# A minibinder on the helical face of a Nocardia anti-sigma factor

The binder covers a mostly helical surface on an anti-sigma factor from Nocardia. Acidic side chains line one side, leucines and an isoleucine fill the middle, and a phenylalanine, a histidine and small polar residues complete the patch. All structures and outcomes here come from computation, and none has been measured in an assay.

Target sequence: MGKGENVFPSSSTRTNTIGVRVPAVYEQLIMLRALAETVALIADFGIDEVADIRLALDEVATALLQDAVPGSELDCAFSYDETTMDITVSAVTVSETGPDQRSFGWHIVSTLTDSVSTSTGPRDATAGGHPTVVQFRWSRGGADA

Starting minibinder, 63 residues: SDEDLEIAIKMLEKLYGRASKAQARRIIRRYFEKNNDDGLSDEEIEELLDIADEYVEKQEEQQ

Co-folded model of the target and the binder:
Amino acid sequence: MGKGENVFPSSSTRTNTIGVRVPAVYEQLIMLRALAETVALIADFGIDEVADIRLALDEVATALLQDAVPGSELDCAFSYDETTMDITVSAVTVSETGPDQRSFGWHIVSTLTDSVSTSTGPRDATAGGHPTVVQFRWSRGGADA
Amino acid sequence: SDEDLEIAIKMLEKLYGRASKAQARRIIRRYFEKNNDDGLSDEEIEELLDIADEYVEKQEEQQ
């Protein structure tokens, strides 16, 4: 089924969005893990799914931190409804290569999620590095579309 | 199969202390189900996980 079944953005009355911006340092991972777990619980995901969501976020954030520009920030956004959890983690990275998709951490994320993708843009002089985004998603009770 | 064991060990090492044993085994099992180039049976995957678990636990004890 294609897009456009909803007249308004993504059933806006039932889609919740929350985001956080933290310093891009390993010490902040505990904050992100706690938020991911809390959001997943609020969204009524099962215990295994909550654990999977928390771990996938931890892997993605860790991968981005390995290449983050010192002094930069991570942006983490959660968008969820009754059937989906969509997470976007953004960083400013030193290199333009993006997360190493051959790493075991990436394999873990790919295994845990229904989909994961990443993109890295050209160097942004104001940000001092490359804007890099990882987006990953779970769908409950849905077939692959 | 030696490559399969190395993959399982490395994934377990990555997950040690960060995921429960049950979660880690479920993740690795699903990985081999999705990437089943060697045609491993369910029993072979479980044996692989048992061997990898013991290897990783010994590494932690020898620290």

On the binder's first helix, Ile7, Lys10 and Met11 rest against target Phe104. Binder Lys14 pairs with target Glu59 and touches Ile108, while binder Leu15 covers target Leu55 and Ile108. In the following loop, binder Arg18 forms salt bridges with target Asp58 and Glu59.

On the binder's second helix, Gln23 and Arg26 meet the target around Asp48, Ala51 and Asp52. Binder Ile27 lies against target Leu112, and binder Arg30, Tyr31 and Lys34 reach target Thr111, His107 and Ser110, respectively. Each variant builds on the best design so far.

## The second helix and the loop before it

Variant 1 swaps arginine 26 to isoleucine and lysine 34 to tyrosine in the second helix: likely a poorer binder than the start. Arg26 normally leans on target Asp48 and forms a salt bridge with Asp52, while Lys34 hydrogen-bonds to the backbone of target Ser110. The variant cannot be placed reliably on the target, so its contacts are unknown. Losing the charge pair is one plausible cost.

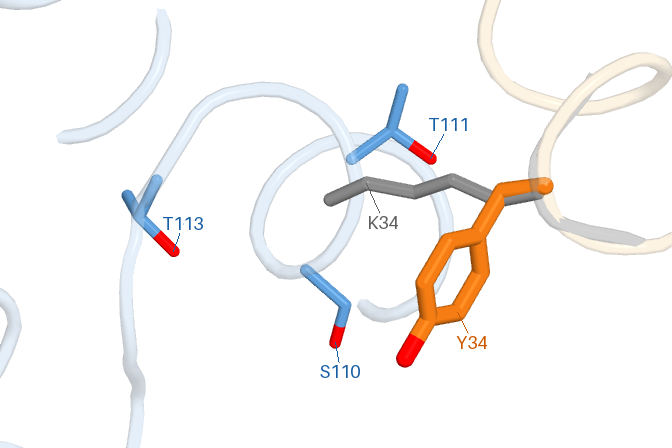
Binder lysine 34 to tyrosine, overlaid on the earlier design's pose near target Ser110, Thr111 and Thr113, with the old side chain gray, the new one orange and target residues blue. Here and below, any dashes link polar atoms that lie close in one sampled model; the text goes by what most predictions agree on, which may be fewer bonds.

With arginine 18 to phenylalanine in the loop and arginine 30 to lysine in the second helix, variant 2 is predicted to bind less readily. Phe18 gives up the salt bridges to target Asp58 and Glu59 and only grazes Arg54 and Asp58. Lys30 leaves target Thr111 to pair with Asp52, which apparently cannot make up for an uncharged ring beside the acidic patch.

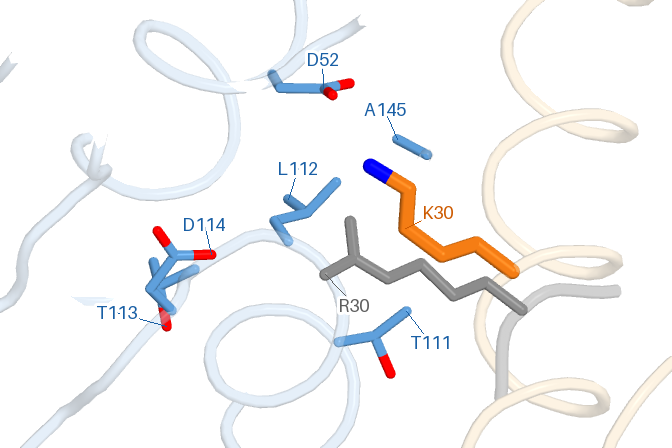
Binder arginine 30 to lysine, with target Asp52, Thr111 and Asp114.

Variant 3, glutamine 23 to tryptophan and tyrosine 31 to glutamate in the second helix, is expected to be far less able to bind. Gln23 fits against target Ala51, hydrogen-bonding to its backbone and to Asp52, and Tyr31 rests on target His107. No dependable complex emerges with the replacements. Tryptophan may be too bulky for that polar fit, and glutamate removes an aromatic surface.

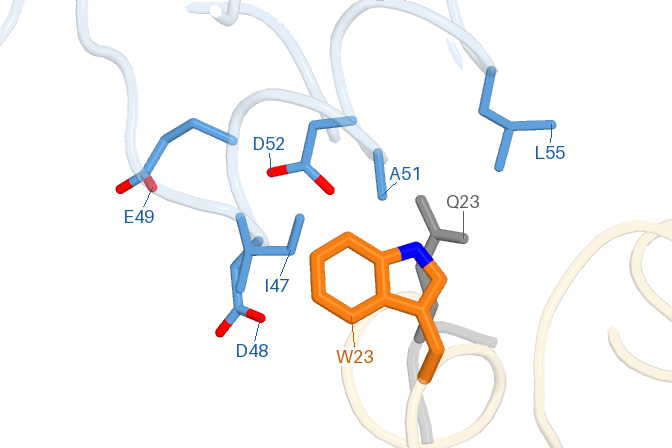
Binder glutamine 23 to tryptophan, near target Asp48, Ala51 and Asp52.

## The hydrophobic middle and its rim

In variant 4, given methionine 11 to serine and leucine 15 to glutamine in the first helix, predicted binding drops. The original side chains cover target Phe104, Leu55 and Ile108. The new arrangement is uncertain, but polar replacements probably shield this greasy surface from water less well.

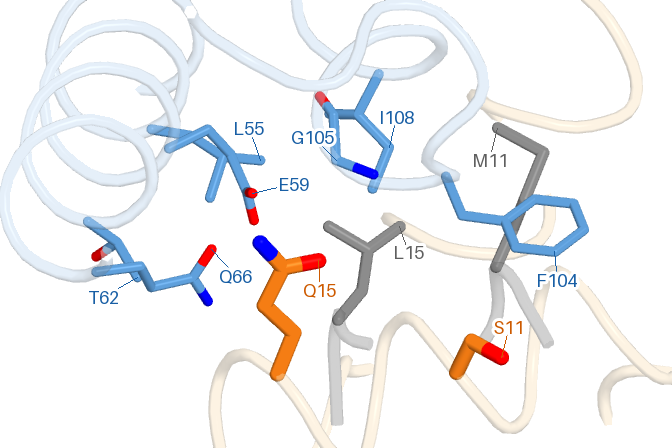
Binder leucine 15 to glutamine and methionine 11 to serine, overlaid on the earlier design's pose beside target Leu55, Phe104 and Ile108.

Variant 5, lysine 10 to isoleucine in the first helix and arginine 30 to threonine in the second, is computed to be affinity-neutral. Ile10 takes over the contact with target Phe104. Thr30 still lies against target Thr111 but lacks arginine's hydrogen bond to the backbone, suggesting that this bond is dispensable. Neither swap is kept.

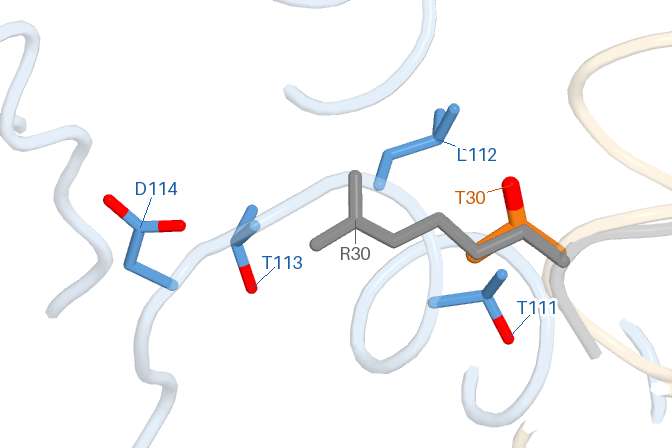
Binder arginine 30 to threonine, beside target Thr111 through Asp114.

In variant 6, alanine 19 to glycine in the loop with isoleucine 27 to lysine in the second helix strongly disfavors modelled binding. Ala19 only brushes target Leu55, whereas Ile27 sits against target Leu112. With no trustworthy placement, the reasons are inferred: lysine would bring a charge into a hydrophobic contact, and glycine could loosen the loop.

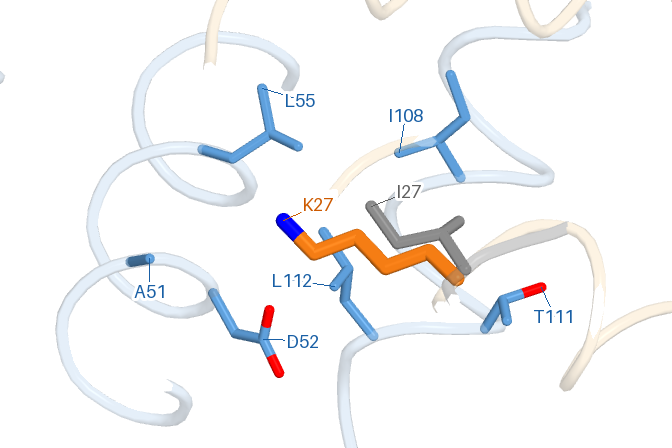
Binder isoleucine 27 to lysine, overlaid on the earlier design's pose near target Leu55, Ile108 and Leu112.

Variant 7 swaps methionine 11 to asparagine in the first helix and alanine 19 to leucine in the loop: a much poorer predicted binder. Its position on the target is unresolved. Asparagine is probably a weak substitute for methionine against target Phe104, and leucine may crowd the loop near target Leu55.

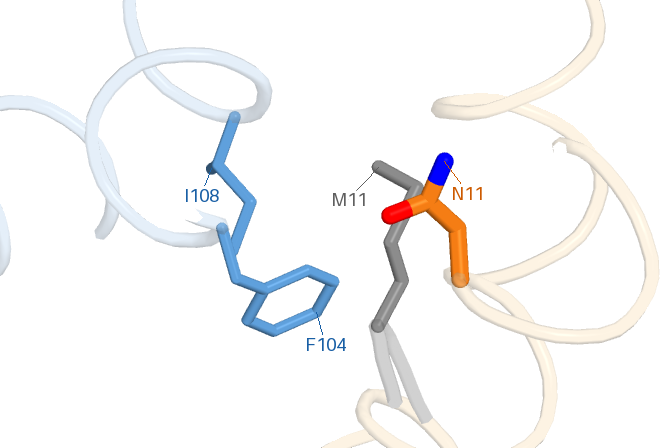
Binder methionine 11 to asparagine, with target Phe104 and Ile108.

## Around target Glu59, Phe104 and His107

With lysine 14 to histidine in the first helix and tyrosine 31 to phenylalanine in the second, variant 8 is predicted to bind more readily. His14 replaces the salt bridge to target Glu59 with a hydrogen bond and nestles against Glu59, Gly105 and Ile108. The ring at binder position 31 shifts from target His107 to Thr111, while binder Ile7 and Met11 gain contact with His107. Histidine may suit this boundary between polar and greasy surface, though the swaps are not tested separately. Both carry forward.

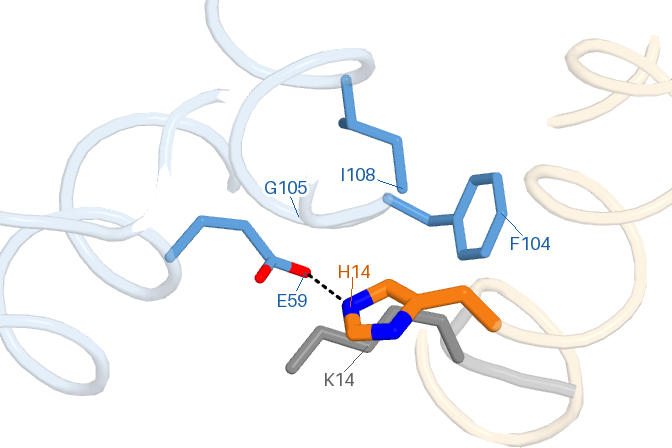
Binder lysine 14 to histidine, among target Glu59, Phe104, Gly105 and Ile108.

Variant 9, isoleucine 7 to lysine in the first helix and isoleucine 27 to glutamine in the second, is expected to be far less able to bind than the best design so far. The isoleucines contact target His107 and Leu112, respectively, and no reliable complex is found without them. Another polar replacement at binder position 27 accompanies a large loss, suggesting a need for hydrophobic packing there.

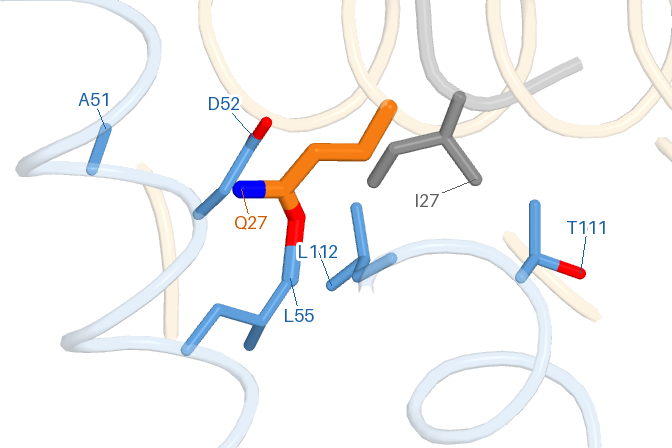
Binder isoleucine 27 to glutamine, near target Leu55, Thr111 and Leu112.

In variant 10, given glutamate 6 to tyrosine in the first helix and arginine 18 to lysine in the loop, predicted binding rises. Glu6 has no lasting contact, whereas Tyr6 just reaches target Phe104. Lys18 keeps the salt bridge to target Glu59 and gives up the one to Asp58. These contacts do not clearly explain the gain. Both swaps join the best design so far.

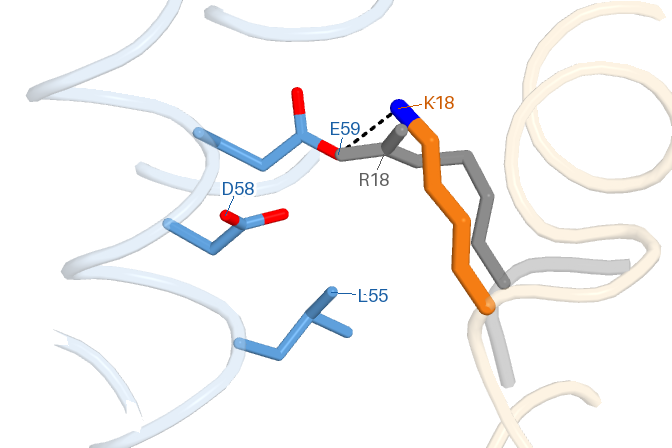
Binder arginine 18 to lysine, with target Leu55, Asp58 and Glu59.

Variant 11, lysine 10 to tyrosine in the first helix and phenylalanine 31 to asparagine in the second, is computed to be affinity-reducing. Tyr10 maintains contact with target Phe104. Asn31 trades packing against target Thr111 for a hydrogen bond to His107, which binder Ile7 no longer touches. The new bond may be worth less than the lost ring.

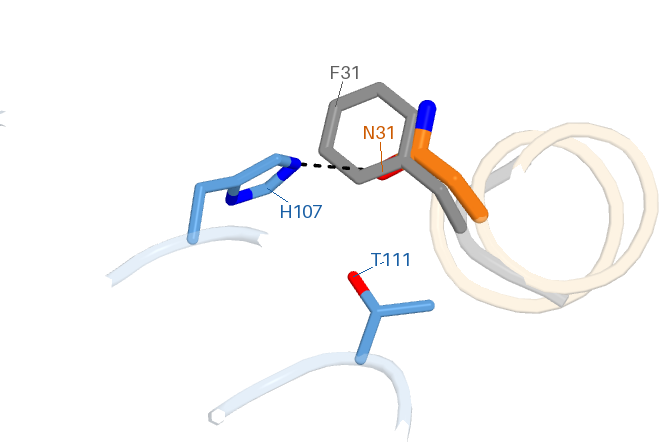
Binder phenylalanine 31 to asparagine, beside target His107 and Thr111.

In variant 12, isoleucine 7 to glutamine with lysine 10 to tyrosine, both in the first helix, disfavors modelled binding. Tyr10 again meets target Phe104, but Gln7 leaves target His107 and only skims Phe104. Binder Met11 loses target His107 and Ile108, and binder Lys34 loses a hydrogen bond to the backbone of target Thr113. Although binder Ile27 gains target Ile108, thinner packing along the first helix seems to outweigh that.

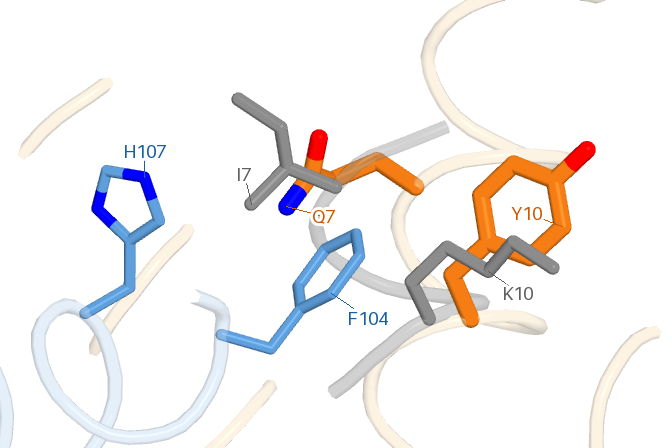
Binder isoleucine 7 to glutamine and lysine 10 to tyrosine, with target Phe104 and His107.

Variant 13 swaps histidine 14 to tyrosine and leucine 15 to glutamine in the first helix: by prediction, a much poorer binder. Tyr14 retains histidine's contacts and adds target Phe104, and binder Arg30 gains a hydrogen bond to the backbone of target Leu112. Gln15, however, keeps target Ile108 while losing Leu55. As in variant 4, a polar amide over the hydrophobic middle is a likely cause, though tyrosine may contribute.

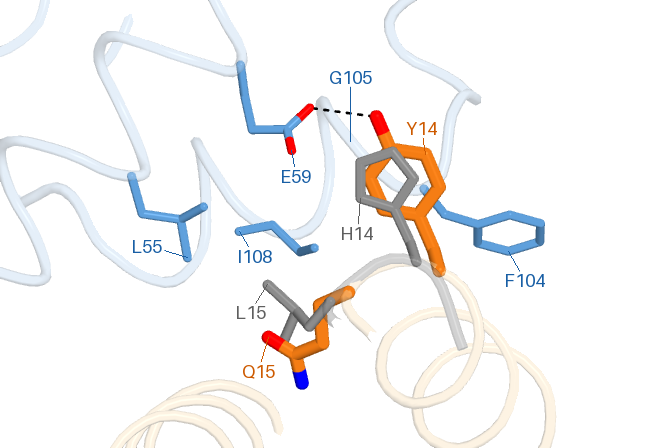
Binder histidine 14 to tyrosine and leucine 15 to glutamine, facing target Leu55, Glu59, Phe104 and Ile108.

## The Thr111 edge and the binder's periphery

With glutamine 23 to valine and phenylalanine 31 to histidine in the second helix, variant 14 is predicted to bind less readily. Val23 scarcely reaches target Ala51 and cannot form glutamine's hydrogen bonds. His31 rests on and hydrogen-bonds to target His107 in place of the Thr111 contact, and binder Ile7 loses His107. Binder His14 exchanges target Ile108 for Phe104, and binder Arg30 pairs with target Asp52. The new contacts apparently do not offset the lost ones.

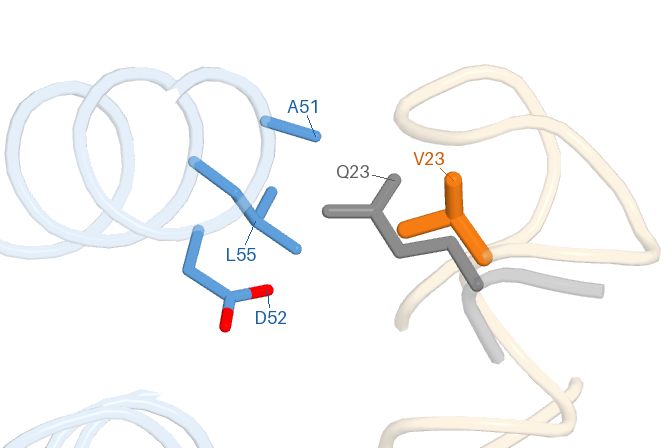
Binder glutamine 23 to valine, beside target Ala51, Asp52 and Leu55.

Variant 15, arginine 30 to glutamate and lysine 34 to glutamate in the second helix, is expected to be about as able to bind as the best design so far. In that design, Arg30 pairs with target Asp114, and the two basic residues between them hydrogen-bond to the target backbone at Ser110, Thr111 and Thr113. The glutamates merely brush Thr111. Elsewhere, target His107 passes from binder Ile7 and Met11 to Phe31, binder Ile27 gains target Ile108, and binder Arg26 leaves target Asp48. The polar bonds at this edge seem to add little, perhaps because water competes for them. The swaps are not retained.

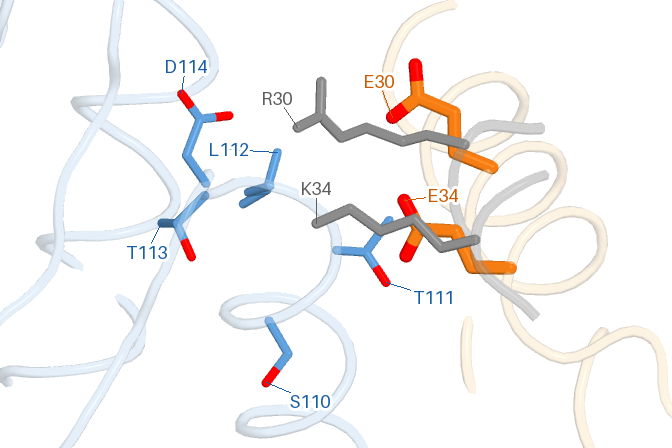
Binder arginine 30 to glutamate and lysine 34 to glutamate, along target Ser110 through Asp114.

In variant 16, given alanine 19 to histidine in the loop and arginine 30 to glutamine in the second helix, predicted binding drops sharply. His19 presses on target Leu55 and hydrogen-bonds to Arg54, while Gln30 has only glancing contacts with target Asp52, Thr111 and Leu112. Binder Gln23 loses its bond to the backbone of target Ala51, and target His107 again passes from binder Ile7 and Met11 to Phe31. Since position 30 tolerates other swaps, the larger residue at 19 may be nudging the binder out of place.

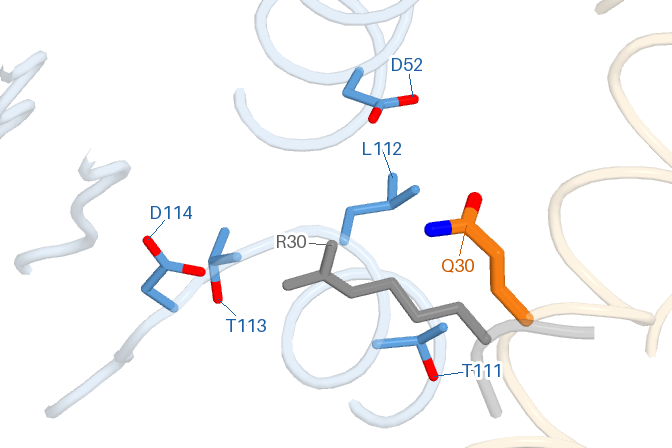
Binder arginine 30 to glutamine, with target Asp52, Thr111, Leu112 and Asp114.

Variant 17, phenylalanine 31 to tyrosine in the second helix and serine 41 to threonine in a later loop, is computed to be affinity-neutral. Tyr31 lightly touches target His107 and Thr111, replacing firmer packing on Thr111, and binder position 41 makes no stable contact either way. Neither swap is kept. The two rings look roughly interchangeable, which hints that His14 matters more in variant 8.

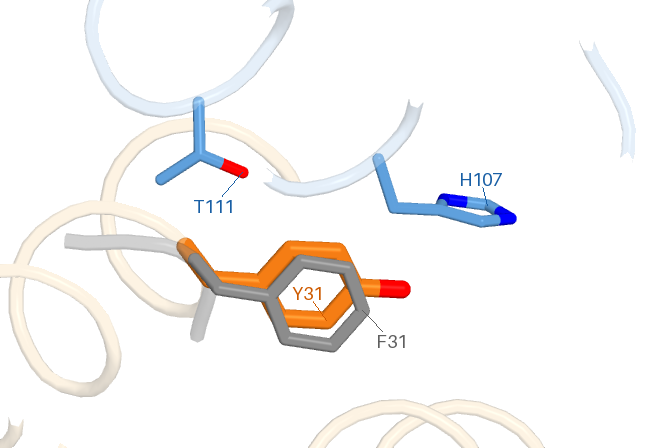
Binder phenylalanine 31 to tyrosine, beside target His107 and Thr111.

In variant 18, leucine 12 to arginine in the first helix with arginine 30 to alanine in the second favors modelled binding. Neither residue at position 12 holds a contact with the target. Ala30 only grazes target Thr111, giving up the backbone hydrogen bond and the salt bridge to Asp114. Binder Ile27 gains target Ile108 and binder Phe31 gains target His107, while binder Met11 loses both and Ile7 loses His107. A small residue may let the second helix settle, but similar shifts bring no gain in variant 15, so the cause remains open. Both swaps carry forward.

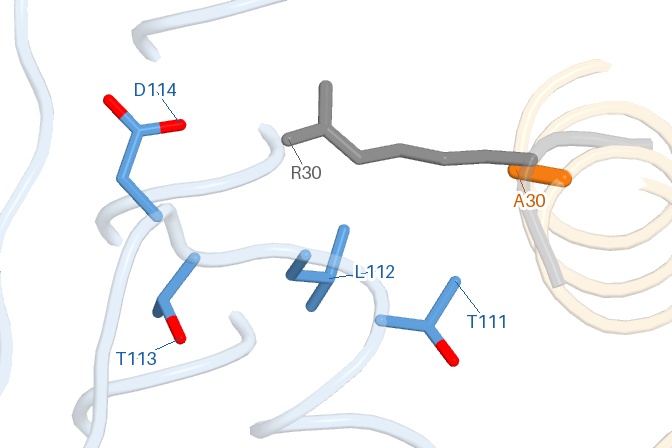
Binder arginine 30 to alanine, beside target Thr111 through Asp114.

Variant 19 swaps aspartate 2 to glycine and aspartate 4 to histidine at the start of the first helix: likely on par with the best design so far. Neither position engages the target steadily before or after, which fits the unchanged prediction. The aspartates stay.

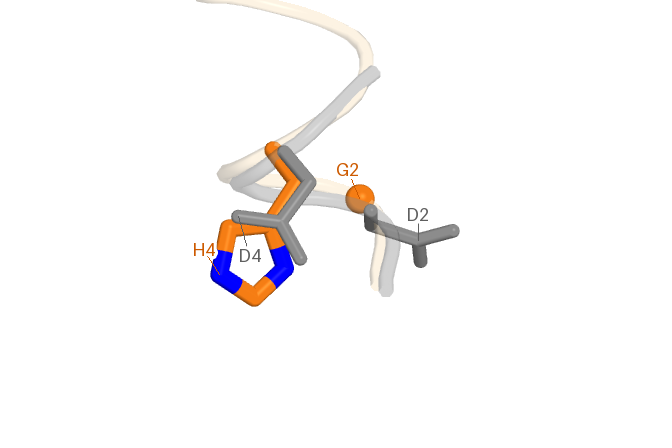
Binder aspartate 2 to glycine and aspartate 4 to histidine, with no target residue near enough to draw.

## The whole interface

The best design overall is variant 18, predicted to bind far better than the start. It carries glutamate 6 to tyrosine, leucine 12 to arginine, lysine 14 to histidine, arginine 18 to lysine, arginine 30 to alanine and tyrosine 31 to phenylalanine.

Final sequence: SDEDLYIAIKMREHLYGKASKAQARRIIRAFFEKNNDDGLSDEEIEELLDIADEYVEKQEEQQ

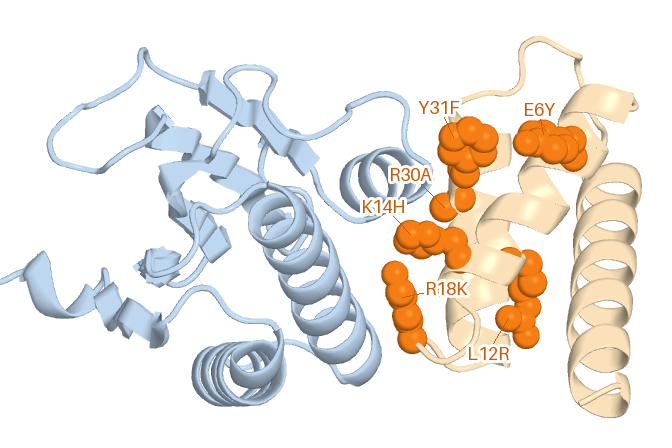
The final complex, with the target pale blue, the binder pale orange and side chains that differ from the start as orange spheres.

Because the swaps come in pairs, preferences at single positions are inferences. The predictions favor a hydrophobic center: binder Met11 on target Phe104, Leu15 on target Leu55 and Ile108, and Ile27 on target Ile108 and Leu112. Beside it, they favor keeping binder Ile7 and placing phenylalanine or tyrosine at position 31, near target His107. Along the acidic side, they favor binder His14 and a positive residue at 18 facing target Glu59, with binder Gln23 and Arg26 bonding to target Asp52.

Binder positions 30 and 34 appear not to need their positive charges, and alanine is enough at 30. The changes to avoid, by these predictions, are polar or charged side chains in the hydrophobic center, glycine or bulky residues in place of binder Ala19, and hydrophobic replacements at binder positions 18, 23 and 26, which face the target's acids.